Side-chain swaps in a minibinder against a cupin

The target is a cupin from Actinomycetota, possibly one domain of a larger protein, and the binder has 92 residues. Every effect reported here rests on a computer model's assessment of a predicted complex, so neither structures nor outcomes are measured.

Target sequence: MTAPDNPEIGPIGDRVLYEDEHVRIWEMILEPGQRSPLHHHENDYVVVVVEGDHVTVEPDEASEERSGDGYGSVVVEPGQSVFLHKGATEVAINSGVRRYRDIQVELLG

Starting binder: MKKKKKKEYESLVDEKFDVFKKKKIPKDKSPEELEKEANKIVREYFPDEDPETQAILVAVFIVFFILPPKPKGYENKIKRLFLALYFIIKEN

Backbone model:
């Protein structure tokens, strides 16, 4: 199959900062214009913004939207947090002019 | 001097953790409700902390709110999580 390349599904963040049987905490850093890998959220999670100004989320064509918040462009501020439901497959893009950095708290049950 | 700085952070962590312990959060709240409560507590009780520290506090409070009661010693684990995240985030 040589249809649109769907390289590997990557992790939801750059690195895991902490993990136990109930939570996994990730960090993600995107420079202006940078795209995350394509990733899938298998668990409900909370995003907590450390730095940034504007993020765009693009769903994969095969993704079923399962987030309580719609996809699209949003202004973000340091200290902001939002709870999101599992199920999205997406790419995050720093569409702003400042470094984007978040902590993602994955809820493992 | 280095030990003094770490001791200062340990005292700060104890103070922040005591705020959480005084809040009686019903265990039947949804994760979404707990996220909103954590954010509200951090804004109310730590308004002078910089945004990076506030973000770390929200993350740690969410972990603490969602986890079931733990054996003695678990509180120290959560405090160490805060310190670890604090140094990682502030260093980068």

The binder lays three helices across a largely hydrophobic face of the target's strands. Helix 2 meets target G79 and S81 through F83. Helix 3 runs over target V50, V48, V46, V23 and L107, and the loop after it reaches target H22. Helix 4 covers target L17, Y18, I25, R101 and I103.

All swaps are in the binder. Each variant is built on and compared with the reference, the best design so far, and its swaps are kept only if it becomes the new reference.

Binder A55 rests on target V50, V63 rests on target V23, and Y74 has no steady contact. What do A55->E, V63->Q and Y74->F do together?

Prediction: Predicted affinity is much lower, and the model cannot place the binder reliably. Two polar side chains facing valines are plausible causes, though neither is tested alone.

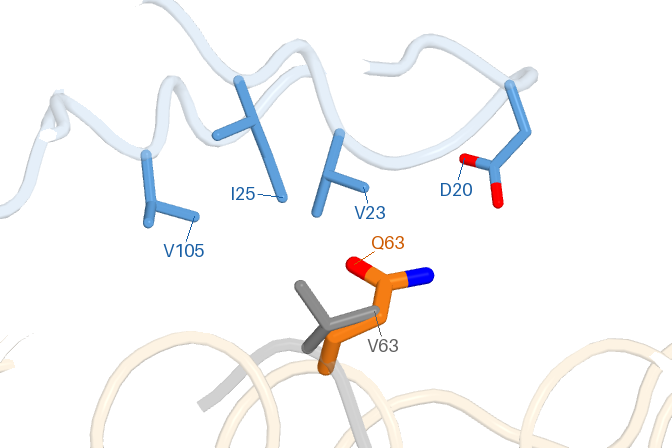
V63->Q on the earlier pose near target D20, V23, I25 and V105, with the old side chain gray, the new one orange and the target blue. These views use one predicted model apiece and draw its polar contacts as dashes; some don't hold up in repeat predictions, and the text doesn't count them.

N39 hydrogen-bonds to target S81 and the backbone of target G79. How does N39->Y fare?

Prediction: The swap is computed to be unfavorable. Tyrosine only grazes G79, both bonds disappear and the binder shifts. The ring probably cannot fit where the small amide did.

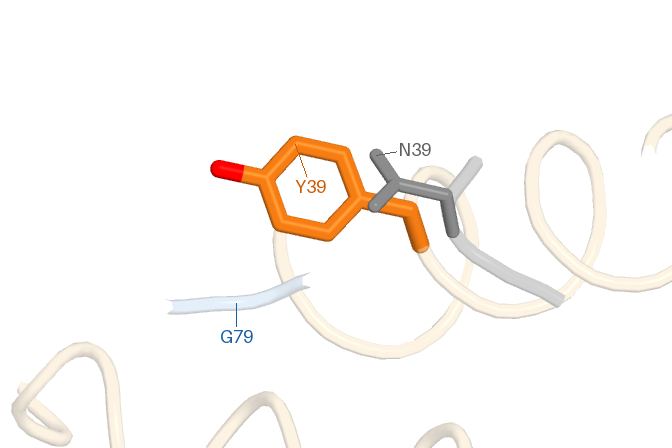
N39->Y beside target G79, with the old binder laid onto the new pose.

I56 brushes target I103, V63 sits on target V23, and I89 lies against target R101 and I103, with a backbone hydrogen bond to R101. What follows from I56->L, V63->A and I89->F?

Prediction: Predicted affinity falls. L56 has no steady contact, A63 merely skims target I25, and F89 keeps the packing without the bond. Any of these losses could contribute.

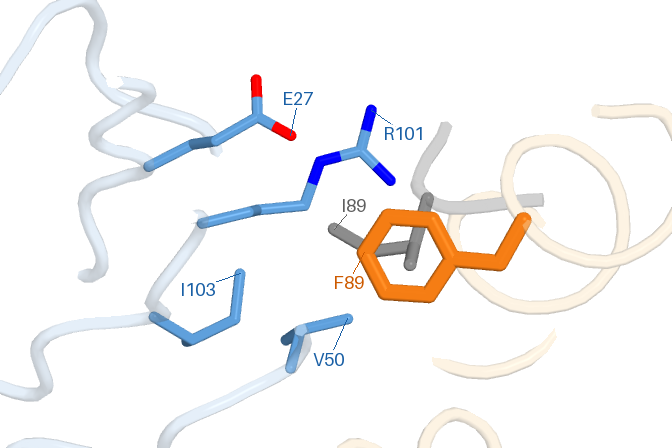
I89->F among target E27, V50, R101 and I103.

N39 bonds to target G79 and S81, L67 leans on target H22, and K77 forms a salt bridge with target D20. What about N39->L, L67->H and K77->V?

Prediction: This variant is far less likely to bind, by the model, and has no dependable pose. Leucine and valine cannot make the old polar links, but no single swap can be blamed.

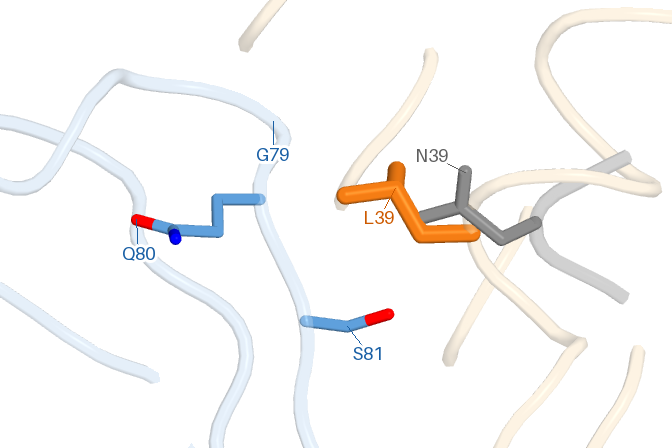
N39->L on the earlier pose, near target G79, Q80 and S81.

I66 touches target L107, L85 covers target L17 and I25, and N92 lightly meets target R15, R99 and R101. What comes of I66->L, L85->I and N92->D?

Prediction: Predicted affinity is about the same. Both hydrophobic replacements keep their partners, suggesting some freedom of shape. D92 forms a salt bridge with R101, with no net gain for the variant.

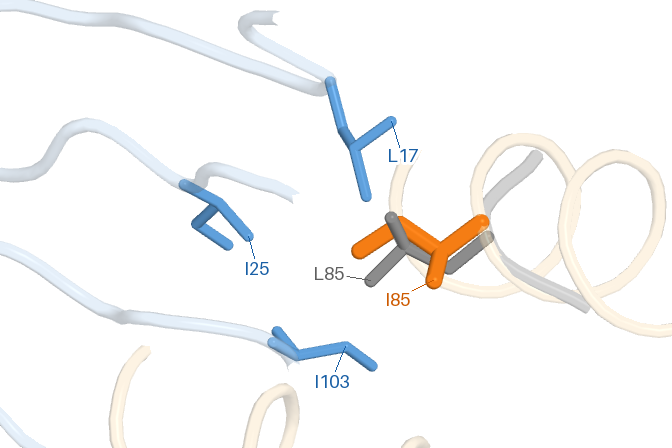
L85->I beside target L17, I25 and I103.

P31 sits against target F83. What is the effect of P31->W?

Prediction: The swap is computed to be strongly unfavorable, leaving the binder's position uncertain. Tryptophan may be too bulky for this spot.

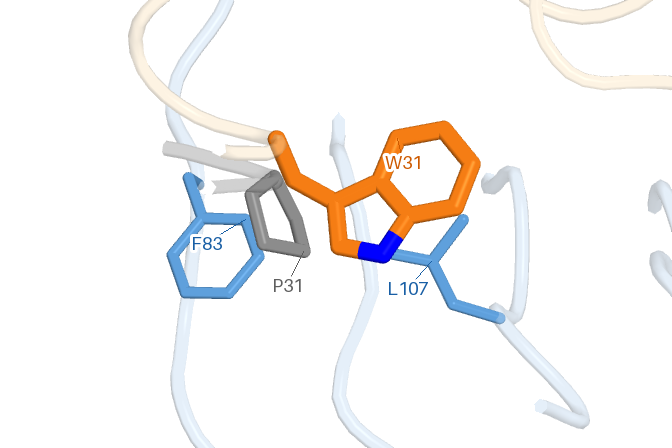
P31->W near target F83 and L107.

L85 lies over target L17 and I25. How does the design respond to L85->K?

Prediction: Predicted affinity falls steeply, and no reliable pose emerges. Since the isoleucine variant holds up, the likely problem is burying a charge against two hydrocarbon side chains.

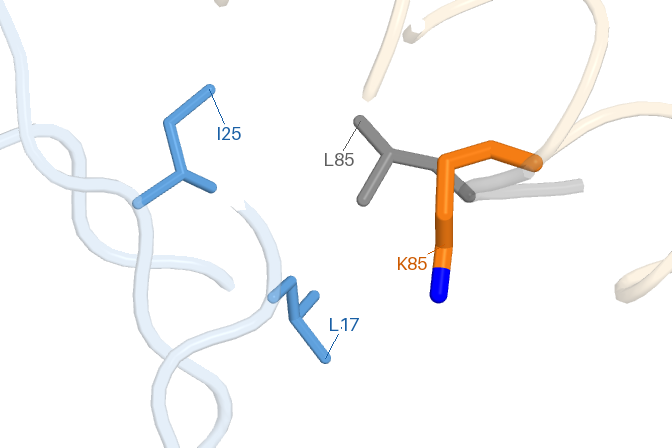
L85->K near target L17 and I25.

L67, in the loop after helix 3, touches target H22. What happens with L67->F?

Prediction: Predicted affinity is much higher, and this variant becomes the reference. Phenylalanine keeps H22 and also reaches target L107 and G109. Its broad ring probably fills space that leucine leaves open, outweighing some packing lost by binder P51, E52 and L81.

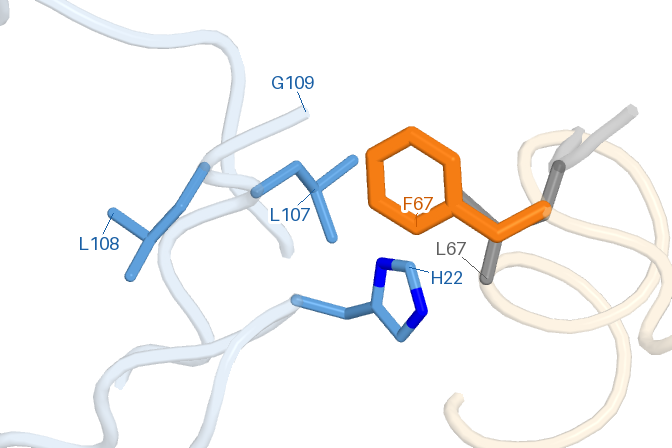
L67->F with target H22, L107, L108 and G109, the old binder laid onto the new pose.

R80 only brushes target Y18. Does R80->Y change anything?

Prediction: By the model, binding is far less likely. Tyrosine makes no steady contact. Binder F67 loses target L107, while binder R43 gains a hydrogen bond to the backbone of target G79. These changes do not readily explain so large an effect.

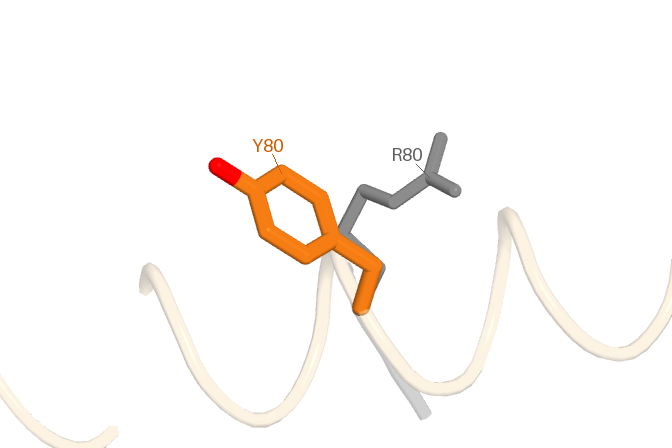
R80->Y, with no target residue close enough to draw.

K6 and Y74 have no steady target contact, and V58 now rests on target S81. What do K6->R, V58->I and Y74->M bring?

Prediction: Predicted affinity rises, and all three swaps enter the reference. I58 lies against target V48 and G79, while R6 and M74 stay off the interface. Fuller packing from isoleucine's extra carbon is a reasonable explanation, but no variant isolates it.

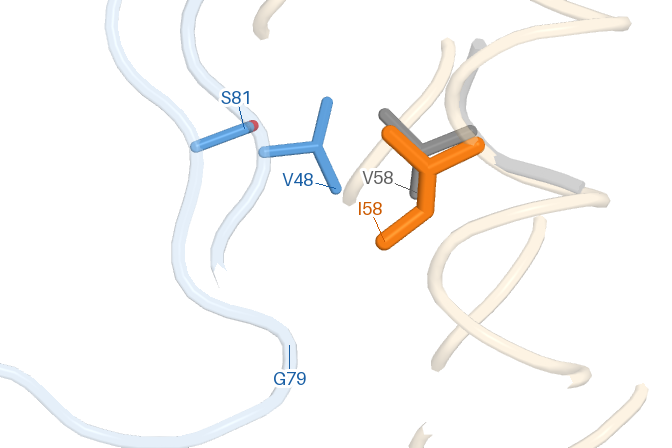
V58->I with target V48, G79 and S81, the old binder laid onto the new pose.

E35 lies along target V46, S81 and V82 and hydrogen-bonds to S81. How does E35->H compare?

Prediction: Predicted affinity is much lower. Histidine keeps those contacts and adds target F83, but binder N39 and I58 lose their links to target G79, and binder E52 loses its salt bridge to target R101. The ring may disturb the fit of its neighbors.

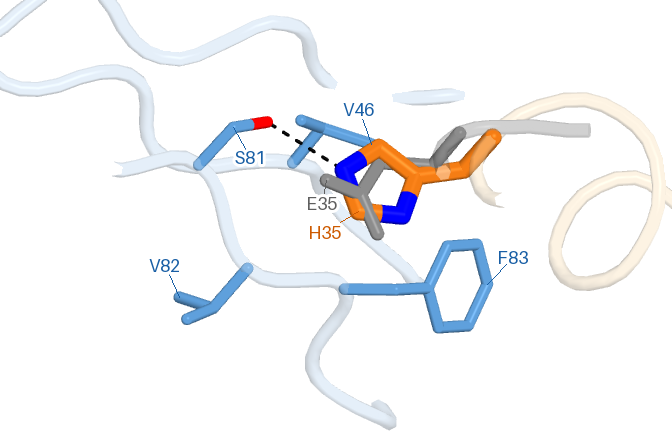
E35->H among target V46, S81, V82 and F83.

P31 touches target F83, while G73 and F87 have no steady contact. What results from P31->D, G73->K and F87->E?

Prediction: The combination is computed to be unfavorable. D31 keeps F83 and hydrogen-bonds to target H85, but the binder shifts and E35 loses its bond to target S81. The other two swaps remain off the interface and might act through the binder's fold.

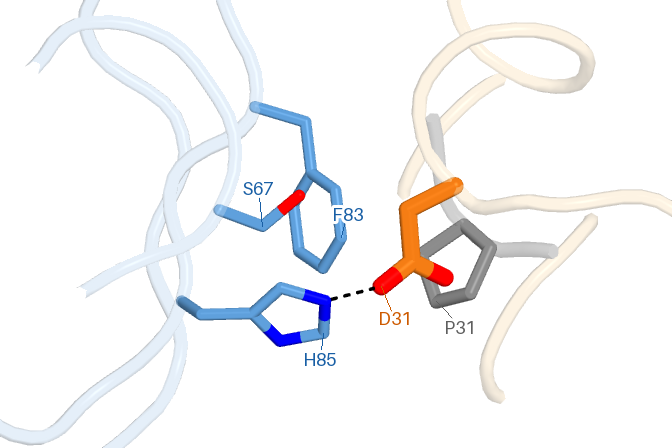
P31->D with target S67, F83 and H85, the old binder laid onto the new pose.

E35 both packs against the target and bonds to its S81. Where does E35->M lead?

Prediction: Predicted affinity falls sharply, with no trustworthy pose. Methionine offers similar length without a carboxylate. Taken with the histidine variant, this suggests that the site needs both glutamate's shape and its polar tip.

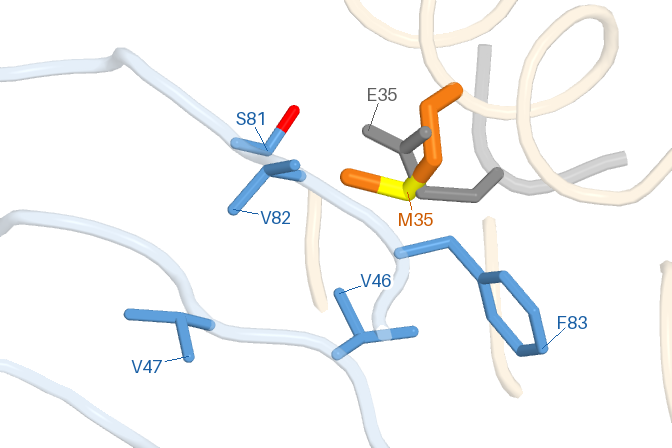
E35->M near target V46, V47, S81, V82 and F83.

E52 touches target V50 and pairs with target R101, A55 also touches V50, and K77 now has no steady contact. What about E52->L, A55->G and K77->A?

Prediction: Predicted affinity hardly moves, although the pose shifts. L52 meets target V50 and P78, the G55 backbone bonds to target S81, and A77 grazes target H22. These contacts may offset the lost salt bridge.

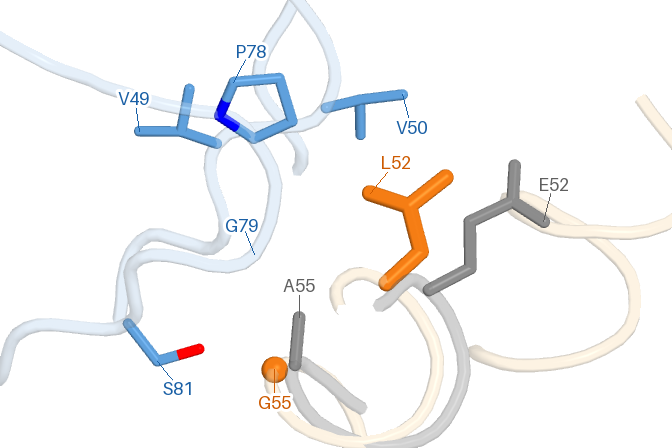
E52->L and A55->G with target V49, V50, P78, G79 and S81, the old binder laid onto the new pose.

E32 leans on target F83. What does shortening it with E32->D do?

Prediction: The swap is computed to be roughly neutral. Aspartate still reaches F83, so the extra length seems unnecessary.

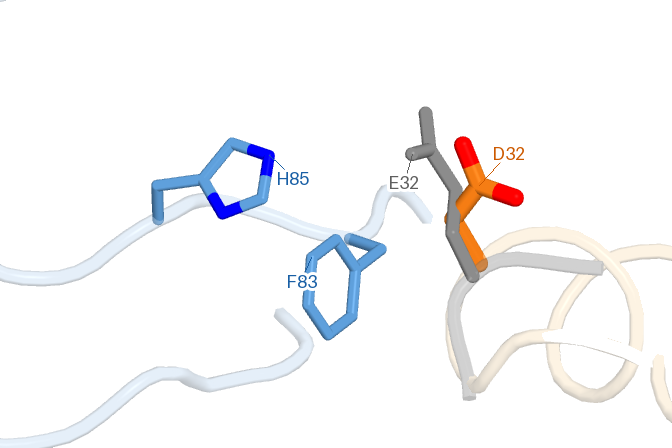
E32->D beside target F83 and H85.

P31 also leans on target F83. How does P31->H turn out?

Prediction: Predicted affinity is essentially unchanged. Histidine keeps F83 and adds target L107. A ring smaller than tryptophan's apparently fits, though the added contact earns nothing.

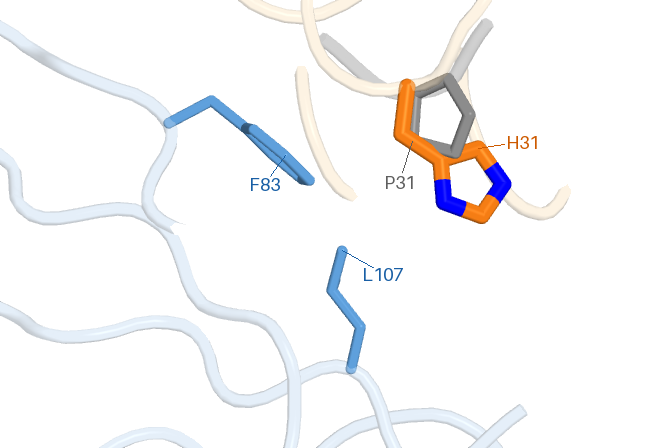
P31->H beside target F83 and L107.

E52 spans target V50 and R101. What does shortening it with E52->D do?

Prediction: Predicted affinity is far lower. Aspartate loses both partners and just skims target P78 and G79 as the binder shifts. The leucine variant manages without a charge, so a short, charged side chain that misses V50 may be the trouble.

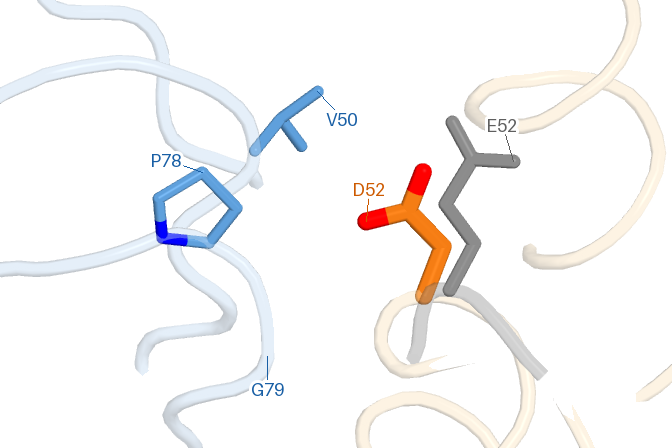
E52->D with target V50, P78 and G79, the old binder laid onto the new pose.

P31 meets target F83, I58 meets target V48 and G79, and I89 meets target L17, I103 and R101. What follows from P31->Q, I58->L and I89->L?

Prediction: The set is computed to be highly unfavorable, and the model settles on no clear pose. Leucine branches differently from isoleucine and may fit poorly, but the three effects cannot be separated.

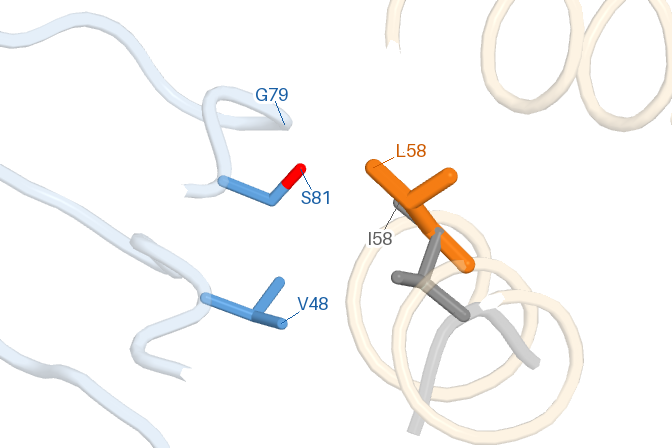
I58->L near target V48, G79 and S81.

A55, I62 and V63 rest on target V50, V46 and V23, respectively. What do A55->Y, I62->V and V63->E do?

Prediction: The model finds this variant much less likely to bind and gives no reliable placement. Crowding at 55, thinner packing at 62 and a buried charge at 63 are all possible causes.

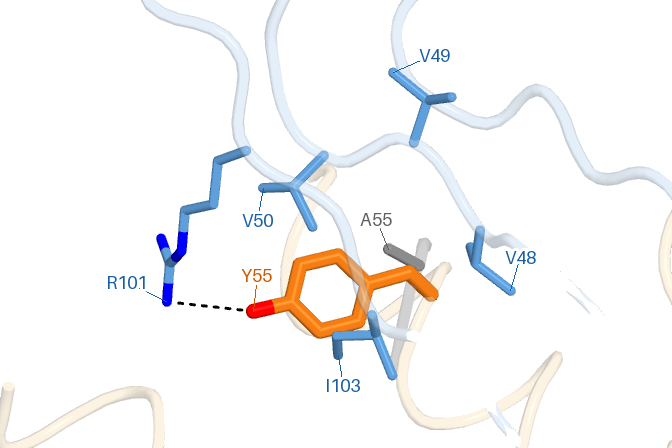
A55->Y near target V48, V49, V50, R101 and I103.

The best design overall carries K6->R, V58->I, L67->F and Y74->M. Its predicted affinity is much higher than the starting binder's, and its interface is modelled with confidence.

Final binder: MKKKKRKEYESLVDEKFDVFKKKKIPKDKSPEELEKEANKIVREYFPDEDPETQAILIAVFIVFFIFPPKPKGMENKIKRLFLALYFIIKEN

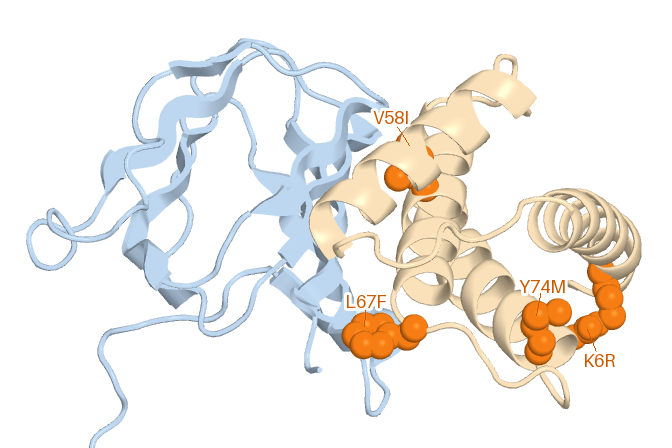
The final complex, with the target pale blue, the binder pale orange and the changed side chains as orange spheres.

Against this target, the predictions favor close hydrophobic cover of the strands. The clearest gain is phenylalanine at binder 67, which ends up against target H22, V23 and G109. Binder 85 needs a nonpolar side chain over target L17 and I25, such as leucine or isoleucine. The favored design also has isoleucines at 58, 62 and 89, valine at 63 and a small residue at 55, though the evidence for these comes from combined swaps.

Beside that surface, the predictions favor polar side chains of the right reach: binder E35 and N39 bonding to target S81, with N39 also holding the G79 backbone. Binder 52 does best reaching target V50, as glutamate does while pairing with R101. Near target F83 there is more freedom, with histidine tolerated at binder 31 and aspartate at 32.

In the binder, the predictions argue against lysine at 85, tryptophan at 31, tyrosine at 39 or 80, histidine or methionine at 35, and aspartate at 52. They favor an added contact only when the rest of the interface still fits well.